User: What surface of the periplasmic heavy metal sensor from Burkholderiales does this minibinder cover?

Target: MRLLLAVLALTLAPGAFAQHAGHAHQAGGYAGMQNRDIKALSDEQVADLREGRDMGASLPAELNGVPGPMHVLQLASQLGVSPEQRQSIERITSDMKTKAQALGAQVIEAESNLDRAFRTMTADEPGIEAATARIAASQAQLRAVHLVAHLQTRRLLTDQQVAAYNQARGYAAAN

Starting binder: DDASNVSEDEFRELLKGVDDEDLRDEAMNMYEFFQKHNDTPSYKKFFSKLYRLLKSGKHGSSDYEKELQKVLDDFFDSY

Predicted starting complex, target first:
């Protein structure tokens, strides 16, 4: 009993250490991010945008049973994708990637401009509204590129191929 | 480290250790896709991970095949 209380008291004494260490350890959740070139974008996000990666844009299509070109290519053998279908889906993938990379670069540029306006103390309300509208427009177009690629891919597939796709991806519920 | 230089014959030989035919087919489709897009840094990372996993000699366990499936899914989920 007494030994446990003494141990508990010693354990509780670290409160003074934790108070000072806590303040050092409880720097704001953004601490360290002030060193980014573009404060709103992580290095990973910049790389994803430059590569034209989906970044979750296609989920409304994918999760509502509209296959995308990449996963159809992944599963091409299982789906019985013909050589003609494969060639068309590869063109869809290439066009999507080219457009997504161009729009990703536009997002990066628009975010960089907004960041610069604050860094140089030249930001004002009309400039912020214009800059954020440009960012939003580029992001909307980027999302549309990925969703359109899903739509174009779906049009090349039979209903049987789409059903096989959803089964293979785990979207079809078992009875 | 030089996974980008793996020939098709070498890659098919590595796949013989994978029991699941669908996993072998998906891996082959990843190989073919990567050969067309090997200038993309993230694709190089995913393919190197796949190649290293195939060379690991851990064939035949369910954990190994789950790990293979995850690498394949992550690669193709990129887009």
């Amino acid at each position: 009993m007494r030994l446990l209380l003494a141990v508990l008291a010693l354990t509780l004494a670290p409160g003074a250490f934790a108070q000072h260490a806590g303040h050092a350890h409880q720097a704001g959740g953004y601490a360290g991010m002030q060193n980014r070139d573009i404060k709103a974008l992580s290095d990973e996000q910049v790389a994803d945008l430059r590569e034209g990666r989906d970044m979750g844009a296609s989920l409304p299509a994918e999760l509502n049973g509209v296959p995308g070109p990449m996963h159809v290519l992944q599963l091409a053998s299982q789906l019985g994708v013909s050589p003609e279908q494969r060639q068309s889906i590869e063109r869809i993938t290439s066009d999507m990637k080219t457009k997504a990379q161009a729009l990703g670069a536009q997002v990066i540029e628009a975010e960089s401009n907004l960041d610069r306006a604050f860094r140089t103390m030249t930001a004002d309300e009309p400039g912020i509204e214009a800059a954020t509208a440009r960012i939003a427009a580029s992001q909307a177009q980027l999302r549309a590129v990925h969703l359109v690629a899903h739509l174009q891919t779906r049009r090349l597939l039979t209903d049987q191929q789409v059903a096989a796709y959803n089964q293979a991806r785990g979207y079809a519920a078992a009875n | 480290d030089d996974a980008s230089n793996v020939s098709e014959d070498e890659f098919r030989e590595l796949l013989k250790g994978v029991d699941d035919e669908d996993l072998r087919d998906e891996a082959m489709n990843m190989y073919e896709f990567f050969q067309k897009h090997n200038d993309t840094p993230s694709y190089k990372k995913f393919f190197s991970k796949l190649y290293r996993l195939l060379k690991s000699g851990k064939h035949g366990s369910s954990d190994y095949e789950k790990e293979l499936q995850k690498v394949l899914d992550d690669f193709f989920d990129s887009y």

Expert: It covers a mostly helical surface, where the target's nonpolar Met70, Leu73 and Met96 lie among polar and charged residues such as Glu51, Arg53, Gln74, Arg86 and Lys97. The binder meets it mainly with helices 2 and 4 and its final residue. All structures and outcomes here are computed rather than measured, and may be mistaken.

User: What do the binder mutations Phe76→His and Tyr79→Lys do?

Expert: Phe76, in helix 4, rests against the target's Met70, His71 and Gln74. The terminal Tyr79 contacts target Gly52, Arg53, Met70 and Met96 and hydrogen-bonds to the Glu51 backbone. Predicted affinity falls sharply, and no reliable binding arrangement emerges. More polar side chains probably suit the methionine patch badly, though this pair cannot apportion blame.

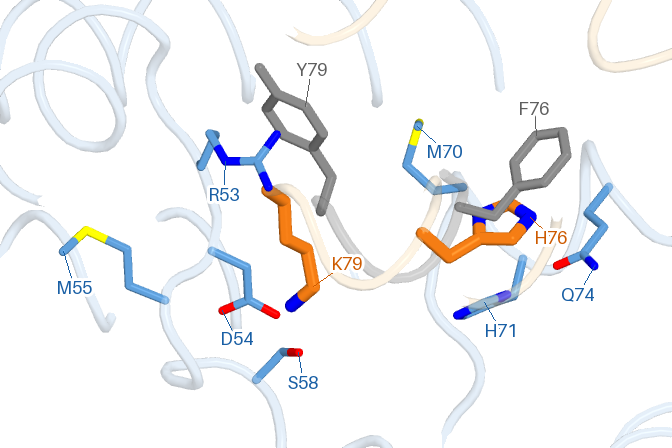
Tyr79→Lys and Phe76→His are overlaid on the earlier pose near target Arg53, Met70, His71 and Gln74, with old side chains gray, new ones orange and target residues blue. Only one of the repeated predictions is pictured each time, with dashes for its possible hydrogen bonds; the description keeps to bonds found in a majority of the models.

User: What about Leu72→Tyr?

Expert: Leu72, in helix 4, only grazes the target's Gln74. This design is a poorer predicted binder than the start. Tyrosine settles against Gln74, but binder Asp73 loses its hydrogen bond to that residue, and binder Glu32 its salt bridge to target Arg86. The larger ring may displace useful polar contacts.

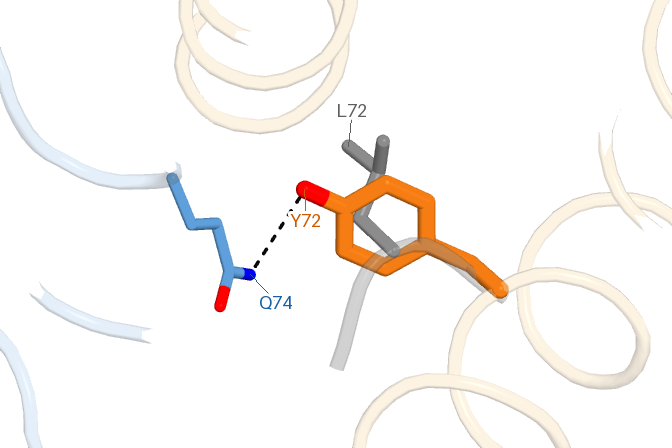
Leu72→Tyr is shown beside target Gln74.

User: And Asp25→Tyr with Phe75→Leu?

Expert: Asp25, in helix 2, lies against target Ser77, while Phe75, in helix 4, hardly reaches target Met70. Predicted affinity is about the same. Tyr25 still meets Ser77, and Leu75 makes no lasting target contact. Gains and losses elsewhere seem to cancel.

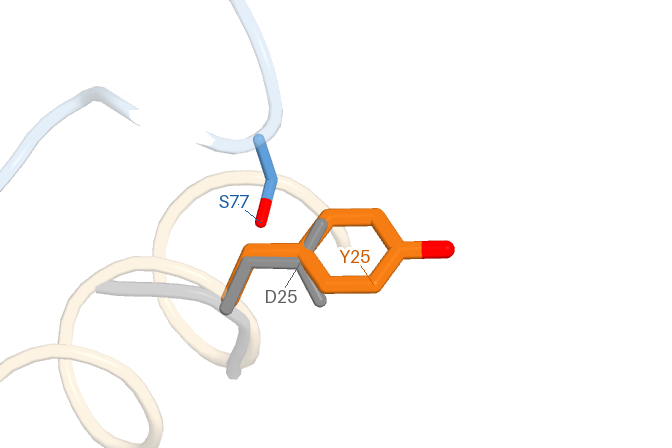
Asp25→Tyr is shown beside target Ser77.

User: How do Glu26→Ile and Glu32→Lys fare?

Expert: Both sit in helix 2. Glu26 hydrogen-bonds to the target's Gln74 and Gln78 and touches Leu75, while Glu32 pairs with its Arg86. The predicted effect is strongly negative, leaving the binder's placement uncertain. Isoleucine's side chain cannot make those hydrogen bonds, and lysine would bring a positive charge toward arginine, so either could be responsible.

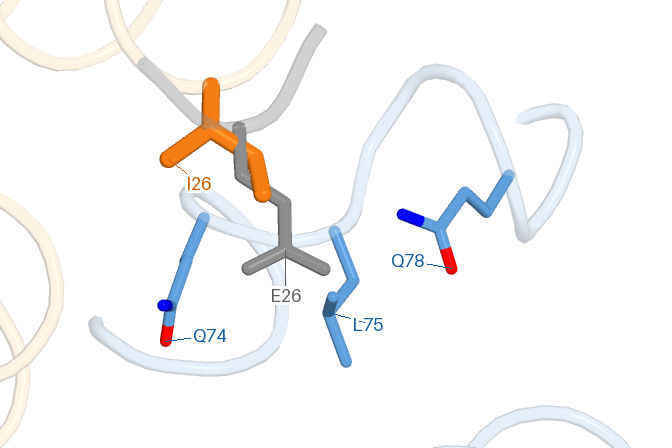
Glu26→Ile appears with target Gln74, Leu75 and Gln78.

User: What happens with Ser78→Lys?

Expert: Ser78, in helix 4, hydrogen-bonds to target Arg53 and, backbone to backbone, to Asp54. Predicted affinity hardly moves. Lysine forms salt bridges with the target's Glu44 and Asp48 but also lies against the positive Arg53. That repulsion, with contacts lost elsewhere, may offset the new attractions.

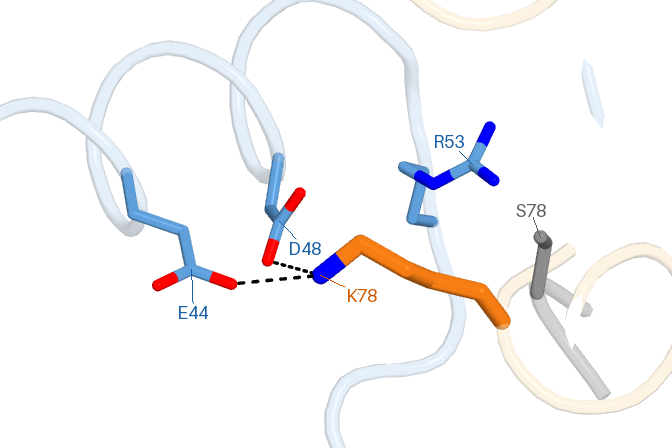
Ser78→Lys appears with target Glu44, Asp48 and Arg53.

User: And Phe33→Trp?

Expert: Phe33, in helix 2, covers the target's Met70, Leu73 and Thr93. The predicted effect is neutral, so the start remains the best design so far. Tryptophan keeps those contacts and reaches target Glu90, while binder Thr40 loses its hydrogen bond to target Lys97. There seems to be room for a larger ring, but little reward.

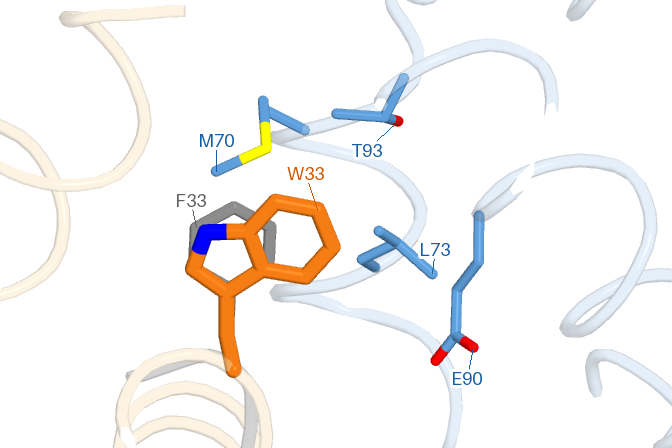
Phe33→Trp is drawn among target Met70, Leu73, Glu90 and Thr93.

User: What about Glu26→Leu with Tyr79→Leu?

Expert: Glu26 bonds to the target's Gln74 and Gln78, and Tyr79 lies against its Met70 and Met96. The result is a far poorer predicted binder, with no dependable placement. Leucine offers neither glutamate's polar tip nor tyrosine's ring and hydroxyl, and either loss might matter.

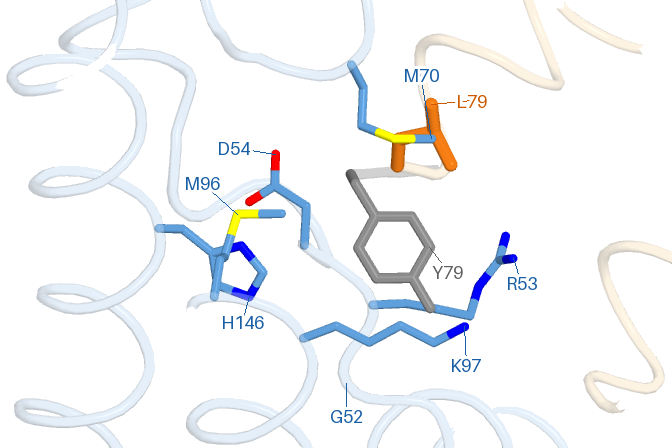
Tyr79→Leu is overlaid on the earlier pose near target Arg53, Met70, Met96 and Lys97.

User: What does Tyr79→Ala do alone?

Expert: Tyr79 spans from the target's Glu51 backbone to those methionines. Predicted affinity falls steeply, and the complex is too uncertain for new contacts to be read. Changing this position is enough by itself, probably because a methyl group leaves most of tyrosine's space empty.

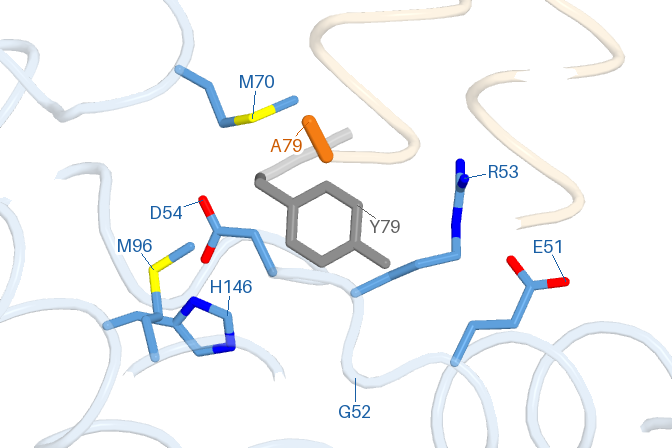
Tyr79→Ala is overlaid on the earlier pose near target Glu51, Arg53, Met70 and Met96.

User: And Asp22→Asn?

Expert: Asp22, in helix 2, leans on target Gln78. Predicted affinity rises, making this the best design so far, and Asn22 is carried forward. Asparagine only brushes Gln78, so its own contacts do not explain the gain. Elsewhere, binder Tyr43 replaces Thr40 in hydrogen bonding to target Lys97, binder Tyr79 reaches target Thr93, and binder Ser42 loses some hydrogen bonding.

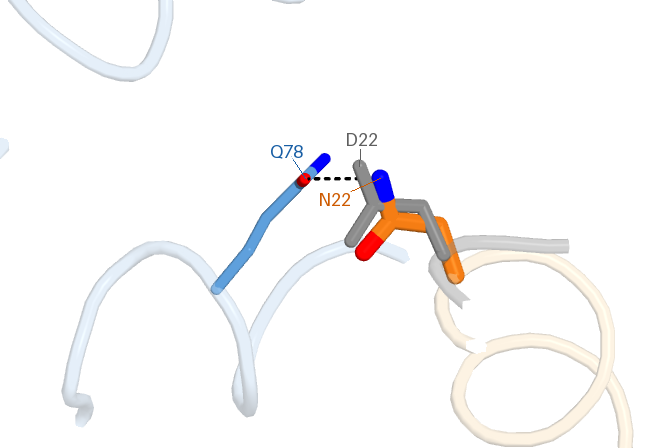
Asp22→Asn is shown beside target Gln78.

User: How does Tyr79→Phe fare on that design?

Expert: Tyr79 now nestles against the target's Met70, Thr93, Met96 and Lys97, with its backbone bonded to Asp54 and Lys97. The predicted effect is strongly negative, and no trustworthy complex emerges. Only the hydroxyl is removed, which suggests that it matters, although these contacts do not show why.

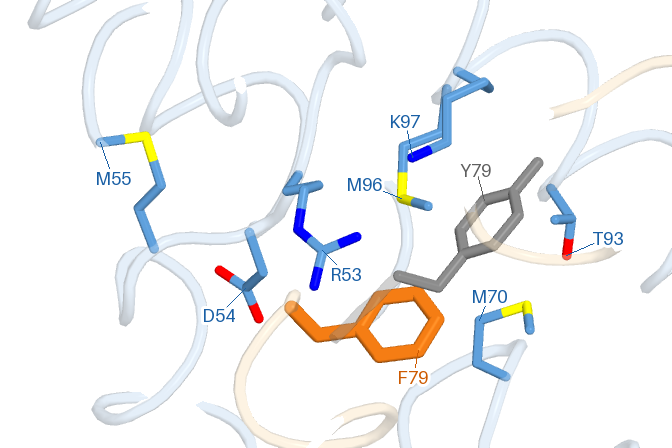
Tyr79→Phe is overlaid on the earlier pose near target Asp54, Met70, Thr93, Met96 and Lys97.

User: What if Ser42→Asn accompanies Tyr79→Phe?

Expert: Ser42, in helix 3, hydrogen-bonds to target Glu51, and Tyr79 sits on the methionine patch. Predicted affinity falls far below that of the best design so far, again without a clear placement. The phenylalanine alone could account for this, so little can be concluded about Asn42.

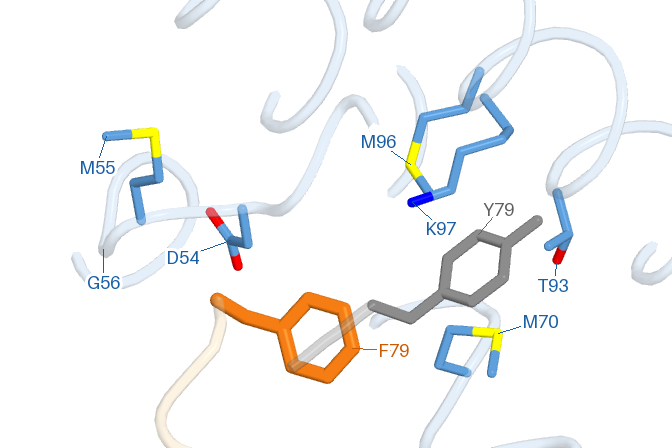
Tyr79→Phe from this pair is overlaid on the earlier pose near target Asp54, Met70 and Met96.

User: And Tyr79→Met?

Expert: The tyrosine's neighbors include target Met70, Thr93 and Met96. This is a much poorer predicted binder, and its position on the target is unresolved. A flexible nonpolar chain apparently cannot stand in for a rigid ring tipped with a hydroxyl.

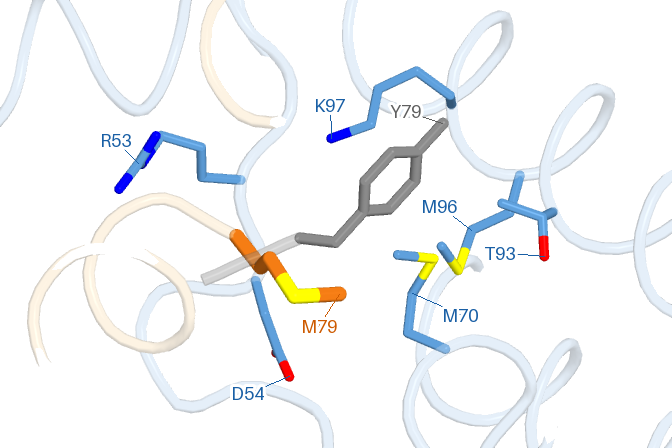
Tyr79→Met is overlaid on the earlier pose near target Met70, Thr93, Met96 and Lys97.

User: What does Asn29→Leu do?

Expert: Asn29, in helix 2, hydrogen-bonds to the target's Arg86 and to the backbone of its Leu73 and Gln74. Predicted affinity falls. Leucine touches Leu73 but makes none of those bonds, and binder Phe33 loses contact with Leu73. Since leucine and asparagine are similar in size, the missing amide is the likely cause.

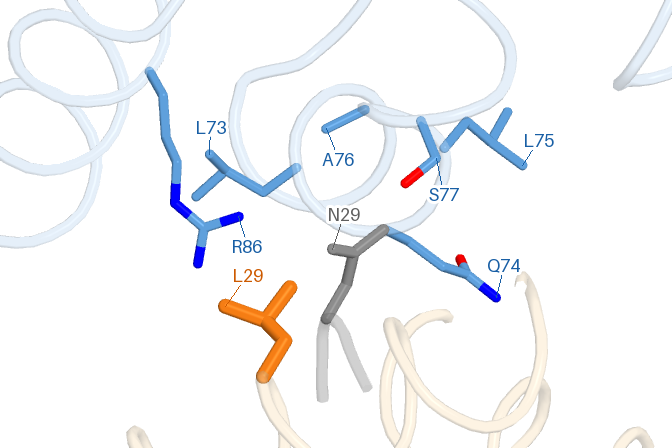
Asn29→Leu appears with target Leu73, Gln74, Ser77 and Arg86.

User: What about Phe33→Tyr with Tyr43→Glu?

Expert: Phe33 rests on the target's Met70, Leu73 and Thr93, and Tyr43, in helix 3, hydrogen-bonds to its Lys97. The predicted effect is positive, and both mutations join the best design so far. Tyr33 keeps the Met70 contact and hydrogen-bonds to Lys97, while Glu43 forms a salt bridge with that lysine. Binder His37 also reaches target Glu90 and Ser94, though binder Lys36 nears the like-charged target Arg86. Better pairing around Lys97 plausibly helps, but neither mutation can be credited alone.

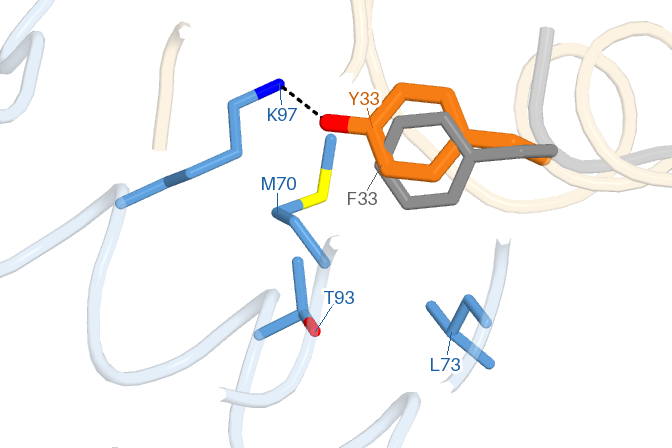
Phe33→Tyr is drawn among target Met70, Leu73, Thr93 and Lys97.

User: How do Asn29→Phe and Leu72→Ile fare?

Expert: Asn29 still bonds to the target's backbone and Arg86, and Leu72 skims its Gln74. Predicted affinity falls a long way. Phe29 lies against target Leu73 and Arg86 without the hydrogen bonds, while Ile72 stays marginal. Losing the amide would fit the Leu29 result, though Ile72 may contribute.

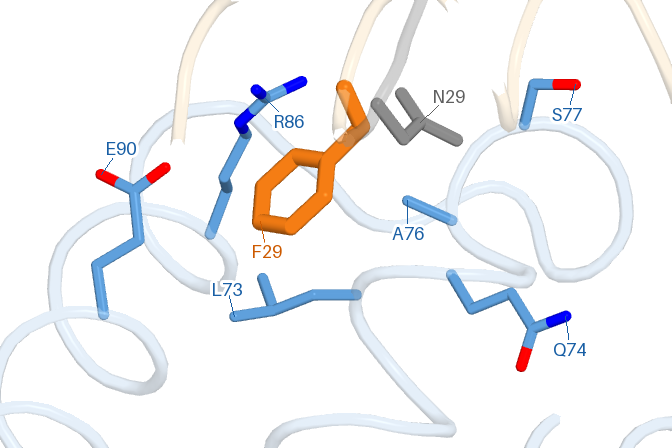
Asn29→Phe appears with target Leu73, Gln74, Arg86 and Glu90.

User: And Ser56→Asn with Ser78→Leu?

Expert: Ser56, in helix 3, has no persistent target contact, while Ser78 bonds to target Arg53 and Asp54. This design is a better predicted binder, and both mutations are kept. Asn56 remains off the interface, and Leu78 lies along Arg53 while preserving the backbone bond to Asp54. Binder Asp39 gains a salt bridge to target Lys97, and binder Tyr33 meets target Thr93. The recent His37 contacts disappear, as does the close approach of Lys36 to Arg86. Leucine may suit the hydrocarbon stretch of arginine, but its effect is not isolated.

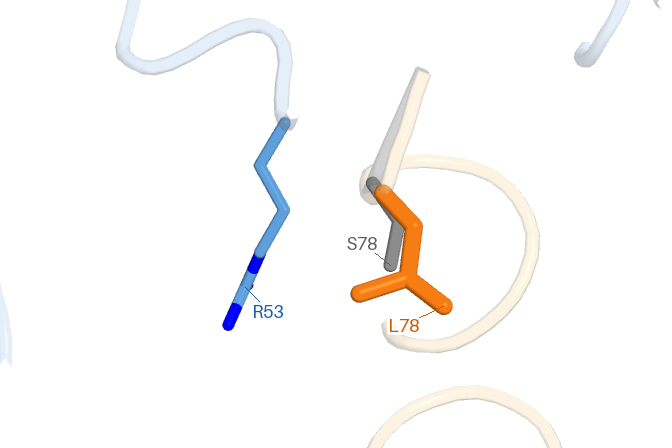
Ser78→Leu is shown beside target Arg53.

User: Which design is best overall?

Expert: It is the one carrying Asp22→Asn, Phe33→Tyr, Tyr43→Glu, Ser56→Asn and Ser78→Leu, a far better predicted binder than the start, with a confidently modelled interface.

Final binder: DDASNVSEDEFRELLKGVDDENLRDEAMNMYEYFQKHNDTPSEKKFFSKLYRLLKNGKHGSSDYEKELQKVLDDFFDLY

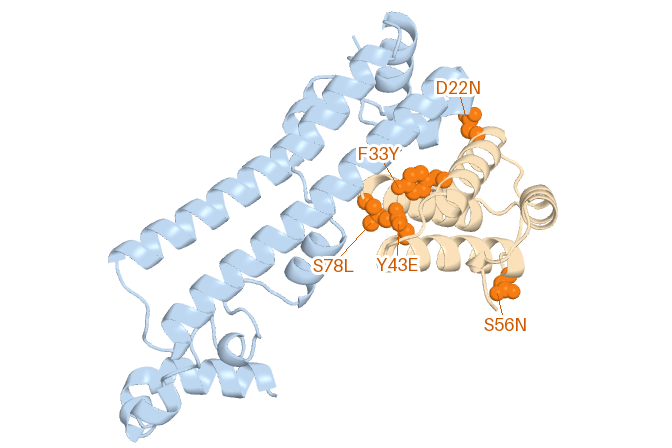
The whole final complex shows the target in pale blue and the binder in pale orange, with side chains that differ from the start as orange spheres.

User: What does this target want from a binder?

Expert: The predictions most clearly favor tyrosine at binder position 79, against the target's Met70 and Met96, and asparagine at 29, bonding to the backbone of its Leu73 and Gln74. They also support keeping the binder's aromatic Phe76 on target Met70, and its acidic Glu26 and Glu32 facing target Gln74 and Arg86, although those positions change only in paired mutations.

The favored design surrounds target Lys97 with a hydroxyl from Tyr33 and negative charges from Asp39 and Glu43, and sets Leu78 against target Arg53 with the neighboring backbone bond intact. That evidence also comes from pairs. At binder position 22, asparagine is preferred to aspartate, for unclear reasons.

Larger rings at binder position 72, or tryptophan at 33, bring no predicted benefit in these designs. Above all, the predictions argue against replacing Tyr79, even with phenylalanine, and against trading the hydrogen-bonding side chains of helix 2 for nonpolar ones.